# Mutating a minibinder against a NUDIX domain protein

The target, a NUDIX domain-containing protein from Acetobacteraceae: MAGRVLRKSGQQFAAVPLAQQGDQVWIMLLTSRGTGRWVLPKGWAEQDLTGPEVAAKEAFEEAGLMGEVQPDSLGTYCYLKEMPQAQAVPCQVEVFAMWVDQQLDDWPERAQRVRQWFPLSEAATKVQEDDLRLLLESLAKQGRLQRPST

The starting design, a 66-residue minibinder: QPLSSATLRAMYDFVAAHLDELSDDQLVEILMQYFGQYARLTDLDARFIVRWVREREARDRDDDDR

Predicted complex (target, then binder):
């Protein structure tokens, strides 16, 4: 794999959906449609949308969420996306905090996804992509995630 | 104020009833006028709702032909 020519990698953007309950921060994960693994809501770059706006769109469409997506990135992670004909392509995902204001009871992908809140301290144990796990571990260790005043 | 299930349903029903008569920009404007203060919606949120309603209603019409 390392010797393959990677002429084009895809850029995706994800929301990190967050809620505060007392001193504890919670994160929402959702099941991927293909493998049922816990992932963040994410989607491809779009010419008419910024990264945070894509994150907001995917949080609405995939997880039924609305809220404040922060403009500053929390970081990036990479994974190998399975493509037709068993090819794998590296995808970079830039992630943005989203403080959730609304959890809708009907949304575009409601029938295709399970969504679930987890303590942020446990989130890394739920995901399978190595770099996503490292990112979530870093967020949990920092203890600095606070919702901005609104 | 949080967006209640009843408010979301009202927004959905309004958009669905006017899909053939109003443009997306007009639908967004009306959603923001009637529901924006109540639900603290952004224009982008309203545009996501309008797009969702158009896609679901188009799919439902096709499914009824089966």
């Amino acid at each position: 794999m390392a010797g393959r020519v990677l002429r084009k990698s895809g850029q995706q953007f994800a929301a990190v959906p967050l809620a505060q309950q007392g001193d504890q921060v919670w994160i929402m994960l959702l099941t991927s449609r293909g493998t049922g693994r816990w992932v963040l809501p994410k989607g491809w770059a779009e010419q008419d949308l910024t990264g945070p706006e894509v994150a907001a769109k995917e949080a609405f469409e995939e997880a039924g969420l609305m809220g404040e997506v922060q403009p500053d990135s929390l970081g990036t992670y990479c994974y190998l996306k399975e493509m037709p004909q068993a090819q794998a392509v590296p995808c970079q995902v830039e992630v943005f905090a989203m403080w959730v204001d609304q959890q809708l009871d009907d949304w575009p992908e409601r029938a295709q996804r399970v969504r679930q809140w987890f303590p942020l301290s446990e989130a890394a144990t739920k995901v399978q992509e190595d770099d996503l796990r490292l990112l979530l571990e870093s967020l949990a260790k920092q203890g600095r995630l606070q919702r901005p005043s609104t | 104020q949080p967006l209640s299930s009843a408010t979301l349903r009202a927004m959905y029903d309004f958009v669905a009833a006017h899909l053939d008569e109003l443009s997306d920009d007009q639908l967004v404007e009306i959603l923001m006028q009637y529901f924006g203060q109540y639900a603290r919606l952004t224009d982008l949120d309203a545009r996501f709702i309008v797009r969702w309603v158009r896609e679901r209603e188009a799919r439902d019409r096709d499914d009824d032909d089966r």

The site spanned a target helix bearing Glu53, Lys57 and Phe60, strands bearing Met66, Glu68 and Gln102, and a loop from Leu104 to Pro108. The binder met it mainly with helix 3, along with helix 1 and nearby loops. Every structure and binding outcome described here was computed, not measured.

Each variant was compared with the working design, the best one up to that point, and only improvements were carried forward.

## 1. Phe48 to Pro

Binder Phe48, in helix 3, lay against target Ala56, Lys57 and Phe60. With Pro there, predicted binding was far weaker, and no reliable complex emerged. Proline removes a broad hydrophobic surface and disrupts helical hydrogen bonding, and either could have been responsible.

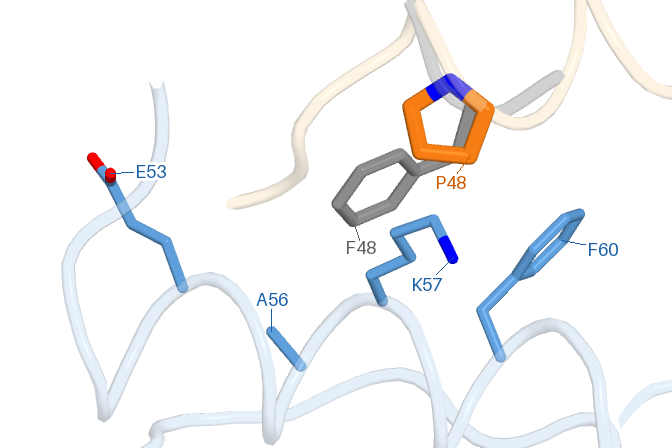
Phe48 to Pro, overlaid on the earlier pose by target Glu53, Ala56, Lys57 and Phe60, with the old side chain gray, the new one orange and the target blue. Throughout, dashed lines are the polar contacts of just the one model drawn; a bond that most other predictions lack is treated as absent in the text.

## 2. Leu3 to Pro

In the binder's N-terminal loop, Leu3 made a backbone hydrogen bond to target Gln102. The modelled interface deteriorated sharply with Pro, leaving the binder's placement uncertain. Its compact, rigid ring may have offered less hydrophobic reach while also constraining the backbone.

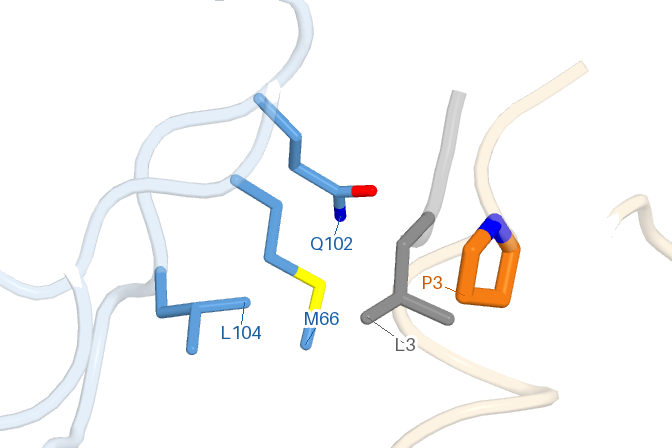
Leu3 to Pro, with target Met66, Gln102 and Leu104.

## 3. Asp45 to Val

Asp45 of binder helix 3 rested on target Met66. Changing it to Val made predicted binding much weaker, with no dependable docking. Valine might seem a good partner for methionine, but it is a poorer fit for many helical positions and cannot make side-chain hydrogen bonds, which may have mattered more.

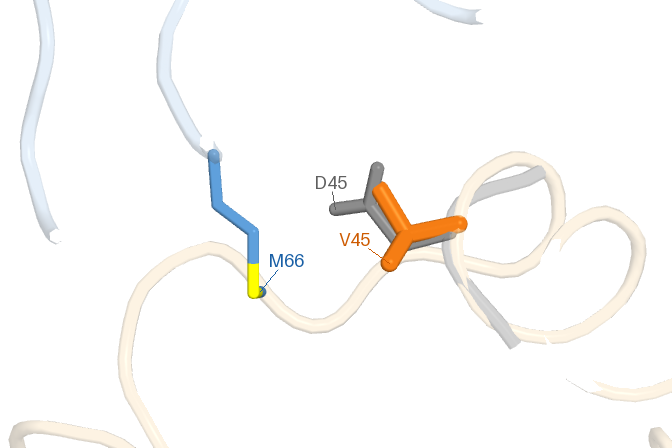
Asp45 to Val, beside target Met66.

## 4. Ala39 to Asn

Ala39, in a binder loop, only grazed target Gln102. Predicted binding was essentially unchanged with Asn, and the mutation was not kept. The new residue made no persistent target contact, so its amide apparently had little to contribute.

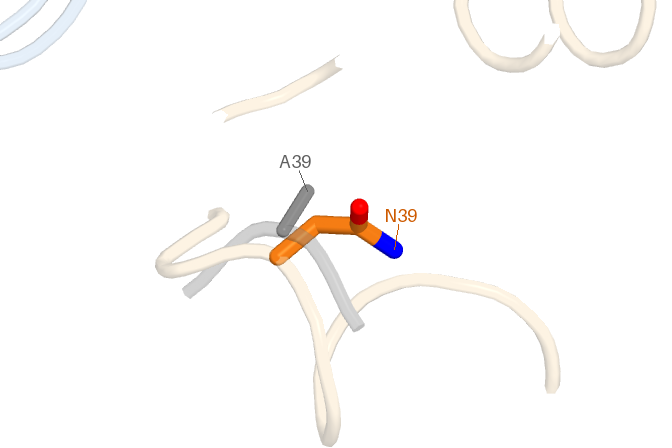
Ala39 to Asn, with no target residue near enough to draw.

## 5. Trp52 to Leu

From helix 3, binder Trp52 packed against target Phe60, Asp106, Trp107 and Pro108. Leu caused a severe deterioration of the modelled interface, and the binder found no convincing position. Leucine is hydrophobic but probably too small to replace an indole spanning the target's helix and loop.

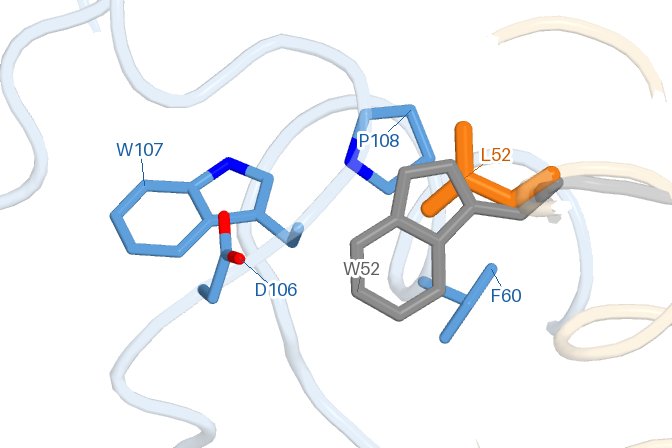
Trp52 to Leu, overlaid on the earlier pose by target Phe60, Asp106, Trp107 and Pro108.

## 6. Arg51 to Asn

Arg51, also in binder helix 3, sat close to the like charge of target Lys57. Predicted binding became far weaker with Asn, and the complex could not be modelled reliably. The contacts do not explain this, since removing repulsion should help; asparagine's low helix propensity is one possibility.

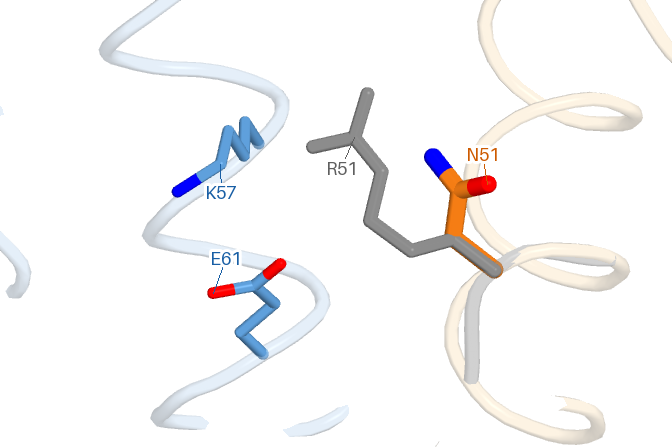
Arg51 to Asn, overlaid on the earlier pose by target Lys57 and Glu61.

## 7. Trp52 to Ile

This variant put Ile in place of the binder tryptophan contacting target Phe60 and Asp106 to Pro108. The result was much weaker predicted binding and no trustworthy placement. As with leucine, an aliphatic side chain presumably could not cover the surface that the flat indole did.

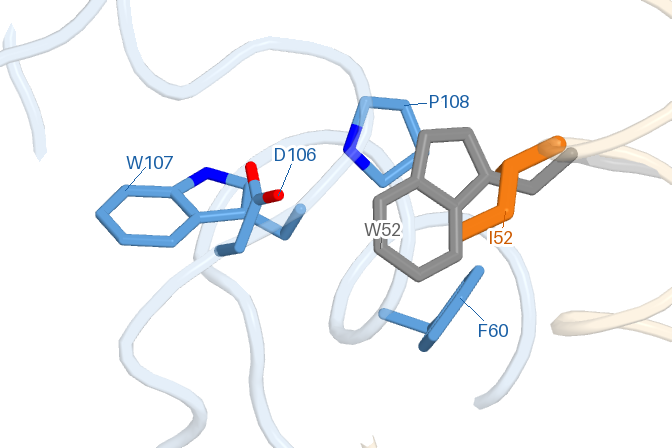
Trp52 to Ile, overlaid on the earlier pose by target Phe60, Asp106, Trp107 and Pro108.

## 8. Glu55 to Arg

Glu55 in binder helix 3 had no stable contact with the target. With Arg, the modelled interface improved, and this variant became the working design. Arg55 formed a salt bridge with target Glu61, so the charge reversal probably turned a mild repulsion into an attraction.

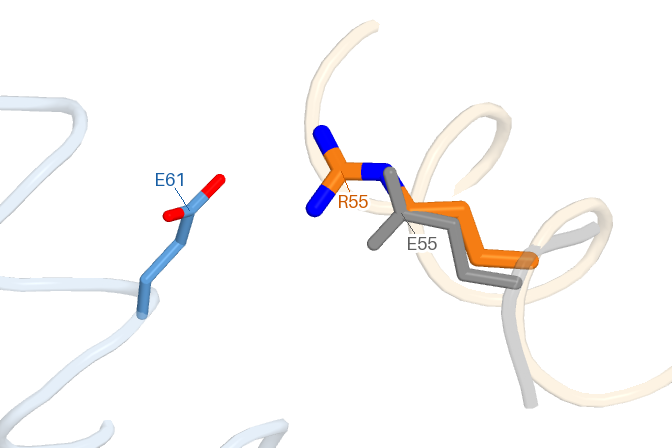
Glu55 to Arg, with target Glu61.

## 9. Ser5 to Asn

Ser5, in binder helix 1, hydrogen-bonded to target Asp105. Asn gave weaker predicted binding. It kept the hydrogen bond and added packing against Asp105, but binder Leu41 lost its contact with target Met66. The larger side chain may have nudged the binder out of its preferred seating.

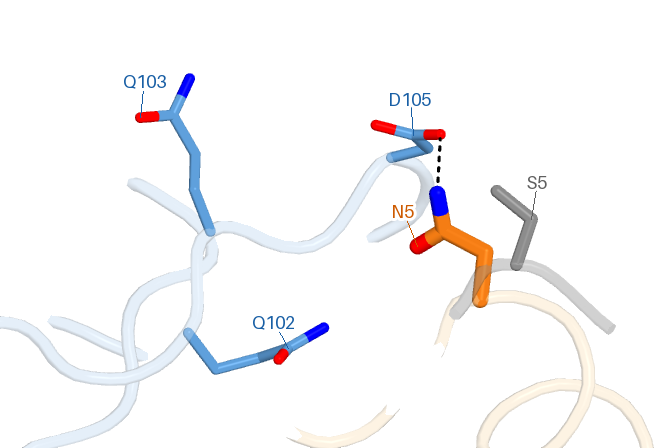
Ser5 to Asn, with target Gln102, Gln103 and Asp105.

## 10. Trp52 to Phe

Here binder Trp52, against target Phe60 and the Asp106 to Pro108 stretch, was exchanged for Phe. The modelled interface deteriorated greatly, although Phe52 touched all the same residues. Elsewhere, binder Tyr12 gained a hydrogen bond to the target Asp106 backbone and binder Arg40 packed on target Glu68, while Ser5 lost its bond to target Asp105. Aromaticity alone seemed insufficient; the size and shape of the indole probably set how the binder sat.

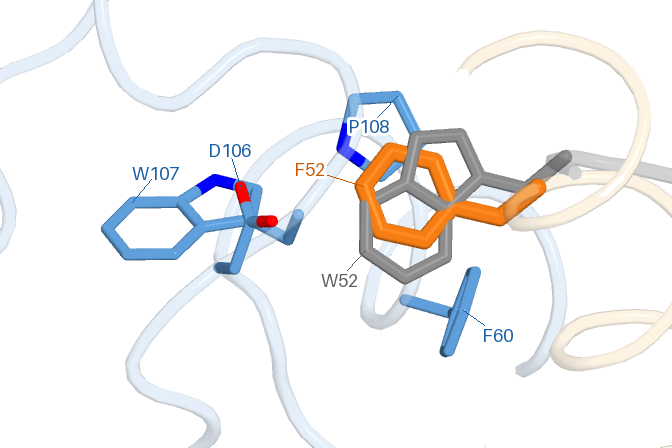
Trp52 to Phe, with target Phe60, Asp106, Trp107 and Pro108.

## 11. Ala39 to Leu

In the working design, binder Ala39 now made a backbone hydrogen bond to target Gln102. Predicted binding was weaker with Leu. That bond survived and binder Leu8 gained contact with target Asp106, but binder Leu3 no longer packed on Gln102. Since the similarly sized Asn had been tolerated earlier, leucine's hydrophobicity or shape may have disturbed this corner.

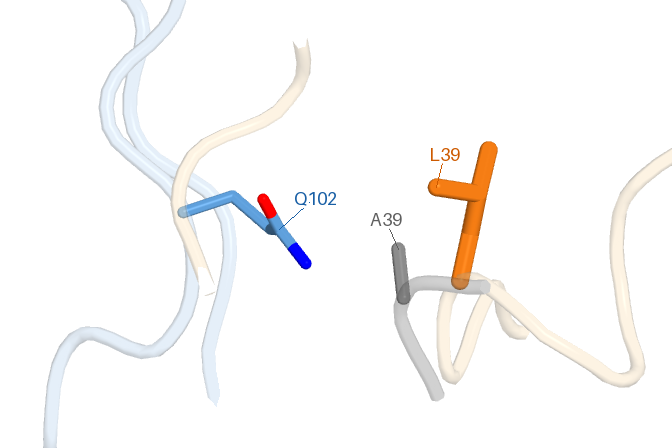
Ala39 to Leu, beside target Gln102.

## 12. Arg40 to Glu

The binder's loop residue Arg40 formed a salt bridge with target Glu68. On reversing its charge with Glu, the modelled interface deteriorated. Glu40 held no lasting target contact, and binder Leu41 came away from target Met66. Replacing an ion pair with like charges probably loosened the loop.

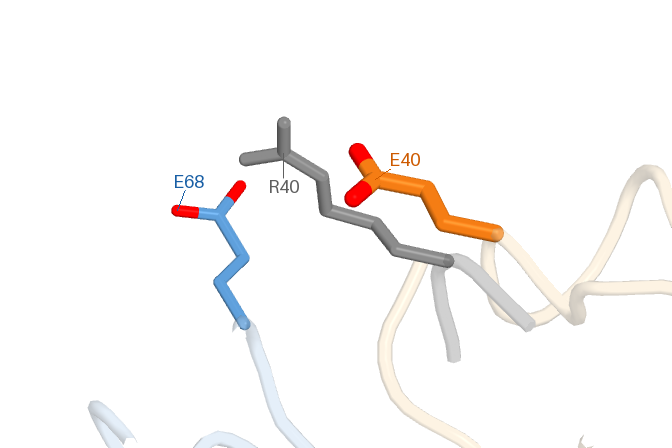
Arg40 to Glu, with target Glu68.

## 13. Ser5 to Arg

Binder Ser5, the hydrogen-bond partner of target Asp105, was next replaced by Arg. Predicted binding weakened, even though Arg5 packed on Asp105 and formed a salt bridge with it. Together with the Asn variant, this suggested that a small side chain mattered more here than additional contacts.

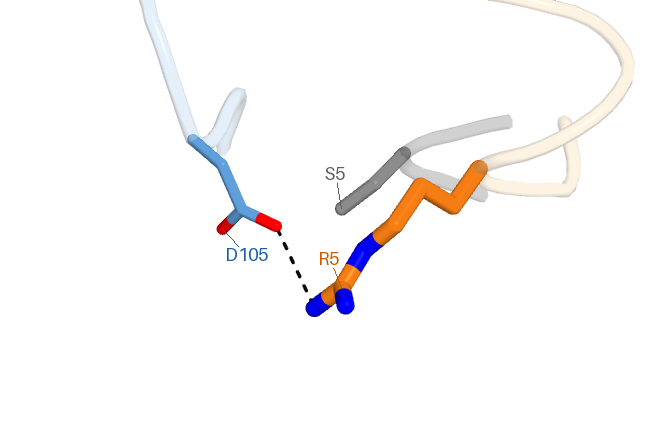
Ser5 to Arg, with target Asp105.

## 14. Leu3 to Ala

Binder Leu3 by now packed on target Gln102 as well as bonding to it through the backbone. Trimming it to Ala left predicted binding far weaker and the docking unresolved. Alanine can make the same backbone bond, so the loss pointed to the side chain's bulk.

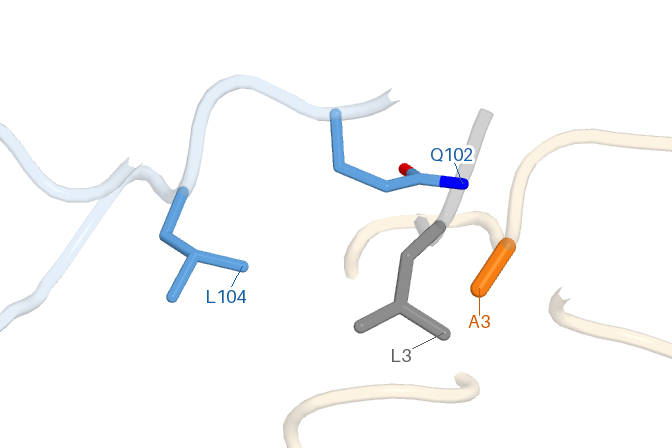
Leu3 to Ala, with target Gln102 and Leu104.

## 15. Leu3 to Asn

The same binder leucine, lying against target Gln102, was changed to Asn. A large deterioration of the modelled interface followed, with no well-defined complex. Asparagine is close to leucine in size but polar, which suggested that the bulk needed to be hydrophobic.

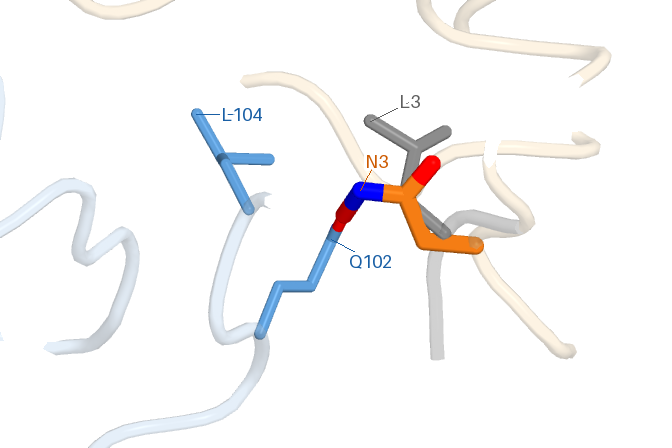
Leu3 to Asn, with target Gln102 and Leu104.

## 16. Leu3 to Phe

Phe was then substituted for binder Leu3 beside target Gln102. Predicted binding was stronger, and the mutation joined Arg55 in the working design. Phe3 kept both interactions with Gln102 and also reached target Met66 and Leu104. A larger nonpolar surface was the likely benefit, consistent with the results for Pro, Ala and Asn.

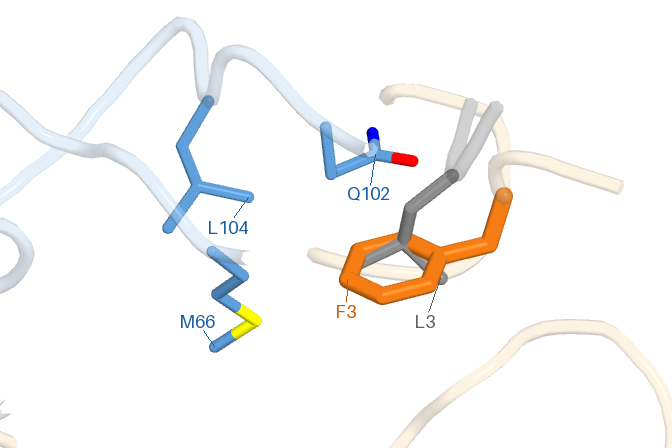
Leu3 to Phe, with target Met66, Gln102 and Leu104.

## 17. Thr7 to Leu

Thr7, in binder helix 1, made no consistent contact with the target. With Leu, the modelled interface deteriorated badly. Leu7 made none either, so the contacts offer no explanation; an effect on the binder's own fold is possible.

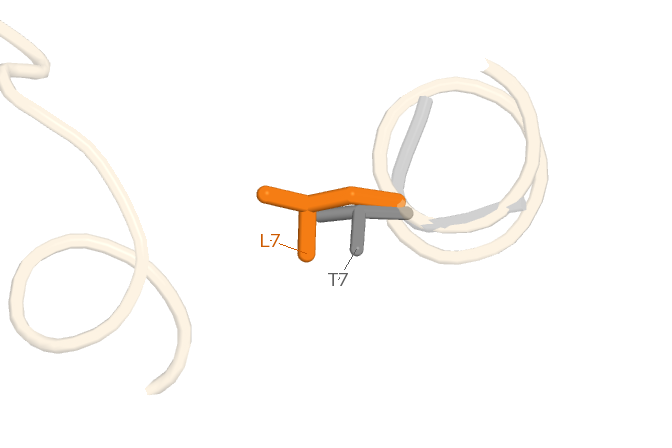
Thr7 to Leu, with no target residue close enough to show.

## 18. Leu44 to Lys

Leu44 of binder helix 3 packed against target Glu53. Lys produced far weaker predicted binding, and no credible complex was obtained. Although lysine could in principle pair with glutamate, the position probably depended on nonpolar packing against the target helix.

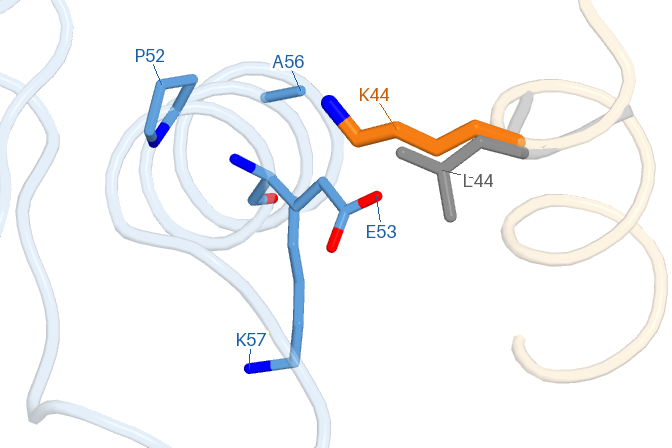
Leu44 to Lys, overlaid on the earlier pose by target Pro52, Glu53, Ala56 and Lys57.

## 19. Ile49 to Phe

Binder Ile49, in helix 3, contacted target Phe60 and Met66. The modelled interface improved with Phe, and the mutation was kept. Phe49 retained both contacts and extended to target Leu104, probably filling this hydrophobic patch more completely.

Its surroundings adjusted too. Binder Phe3 gave up target Met66 and Leu104, and binder Asp45 gained a hydrogen bond to the target Gly67 backbone. Binder Arg40 gained a backbone hydrogen bond to target Gln102 while losing a salt bridge to target Asp101.

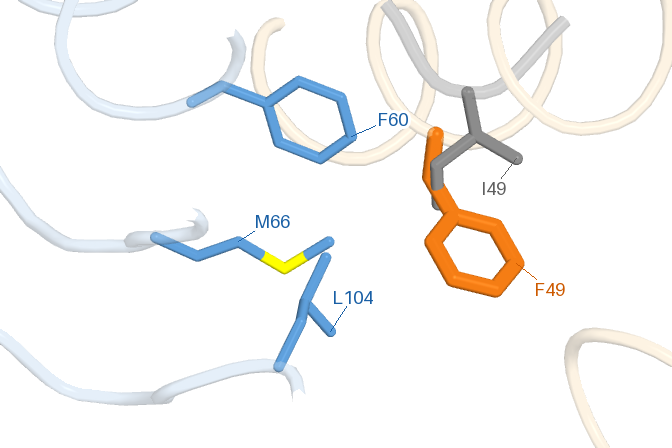
Ile49 to Phe, with target Phe60, Met66 and Leu104.

## The resulting design

The best design overall carried Glu55 to Arg, Leu3 to Phe and Ile49 to Phe. Its predicted binding was far stronger than that of the start, and its interface was modelled with confidence.

Its sequence: QPFSSATLRAMYDFVAAHLDELSDDQLVEILMQYFGQYARLTDLDARFFVRWVRRREARDRDDDDR

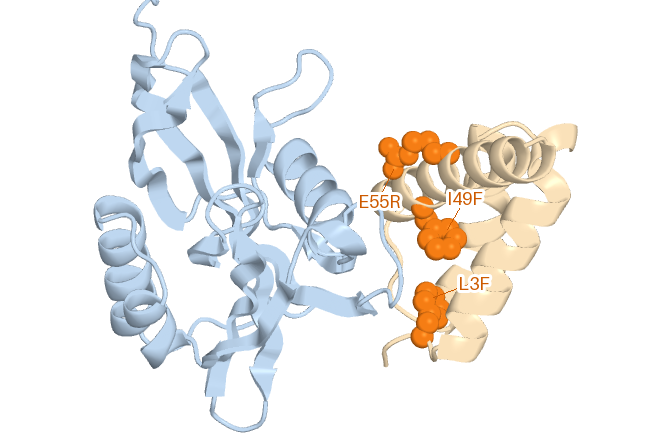
The whole final complex, with the target pale blue, the binder pale orange and side chains that differ from the start as orange spheres.

## What this target wants

The predictions favored a hydrophobic centre built on binder helix 3, with Phe48 against the target helix, Phe49 over target Phe60, Met66 and Leu104, and Trp52 between target Phe60 and the Asp106 to Pro108 loop. No substitute tried for Trp52 came close. The binder's Leu44 and Leu8 added packing on target Glu53 and Leu104, and position 3 called for a large hydrophobic residue beside target Gln102.

Around that centre, the models favored binder Arg40 and Arg55 opposite target Glu68 and Glu61; binder Arg56 also paired with target Asp106, though it was never varied. Short polar side chains suited the binder at Ser5, facing target Asp105, and at Asp45, by the target Gly67 backbone.

The predictions argued against proline at binder positions 3 and 48, small or polar residues at 3, larger ones at 5, Leu at 39, Glu at 40, Lys at 44 and Val at 45. They also favored keeping Thr7 and Arg51, whose importance was not apparent from their target contacts.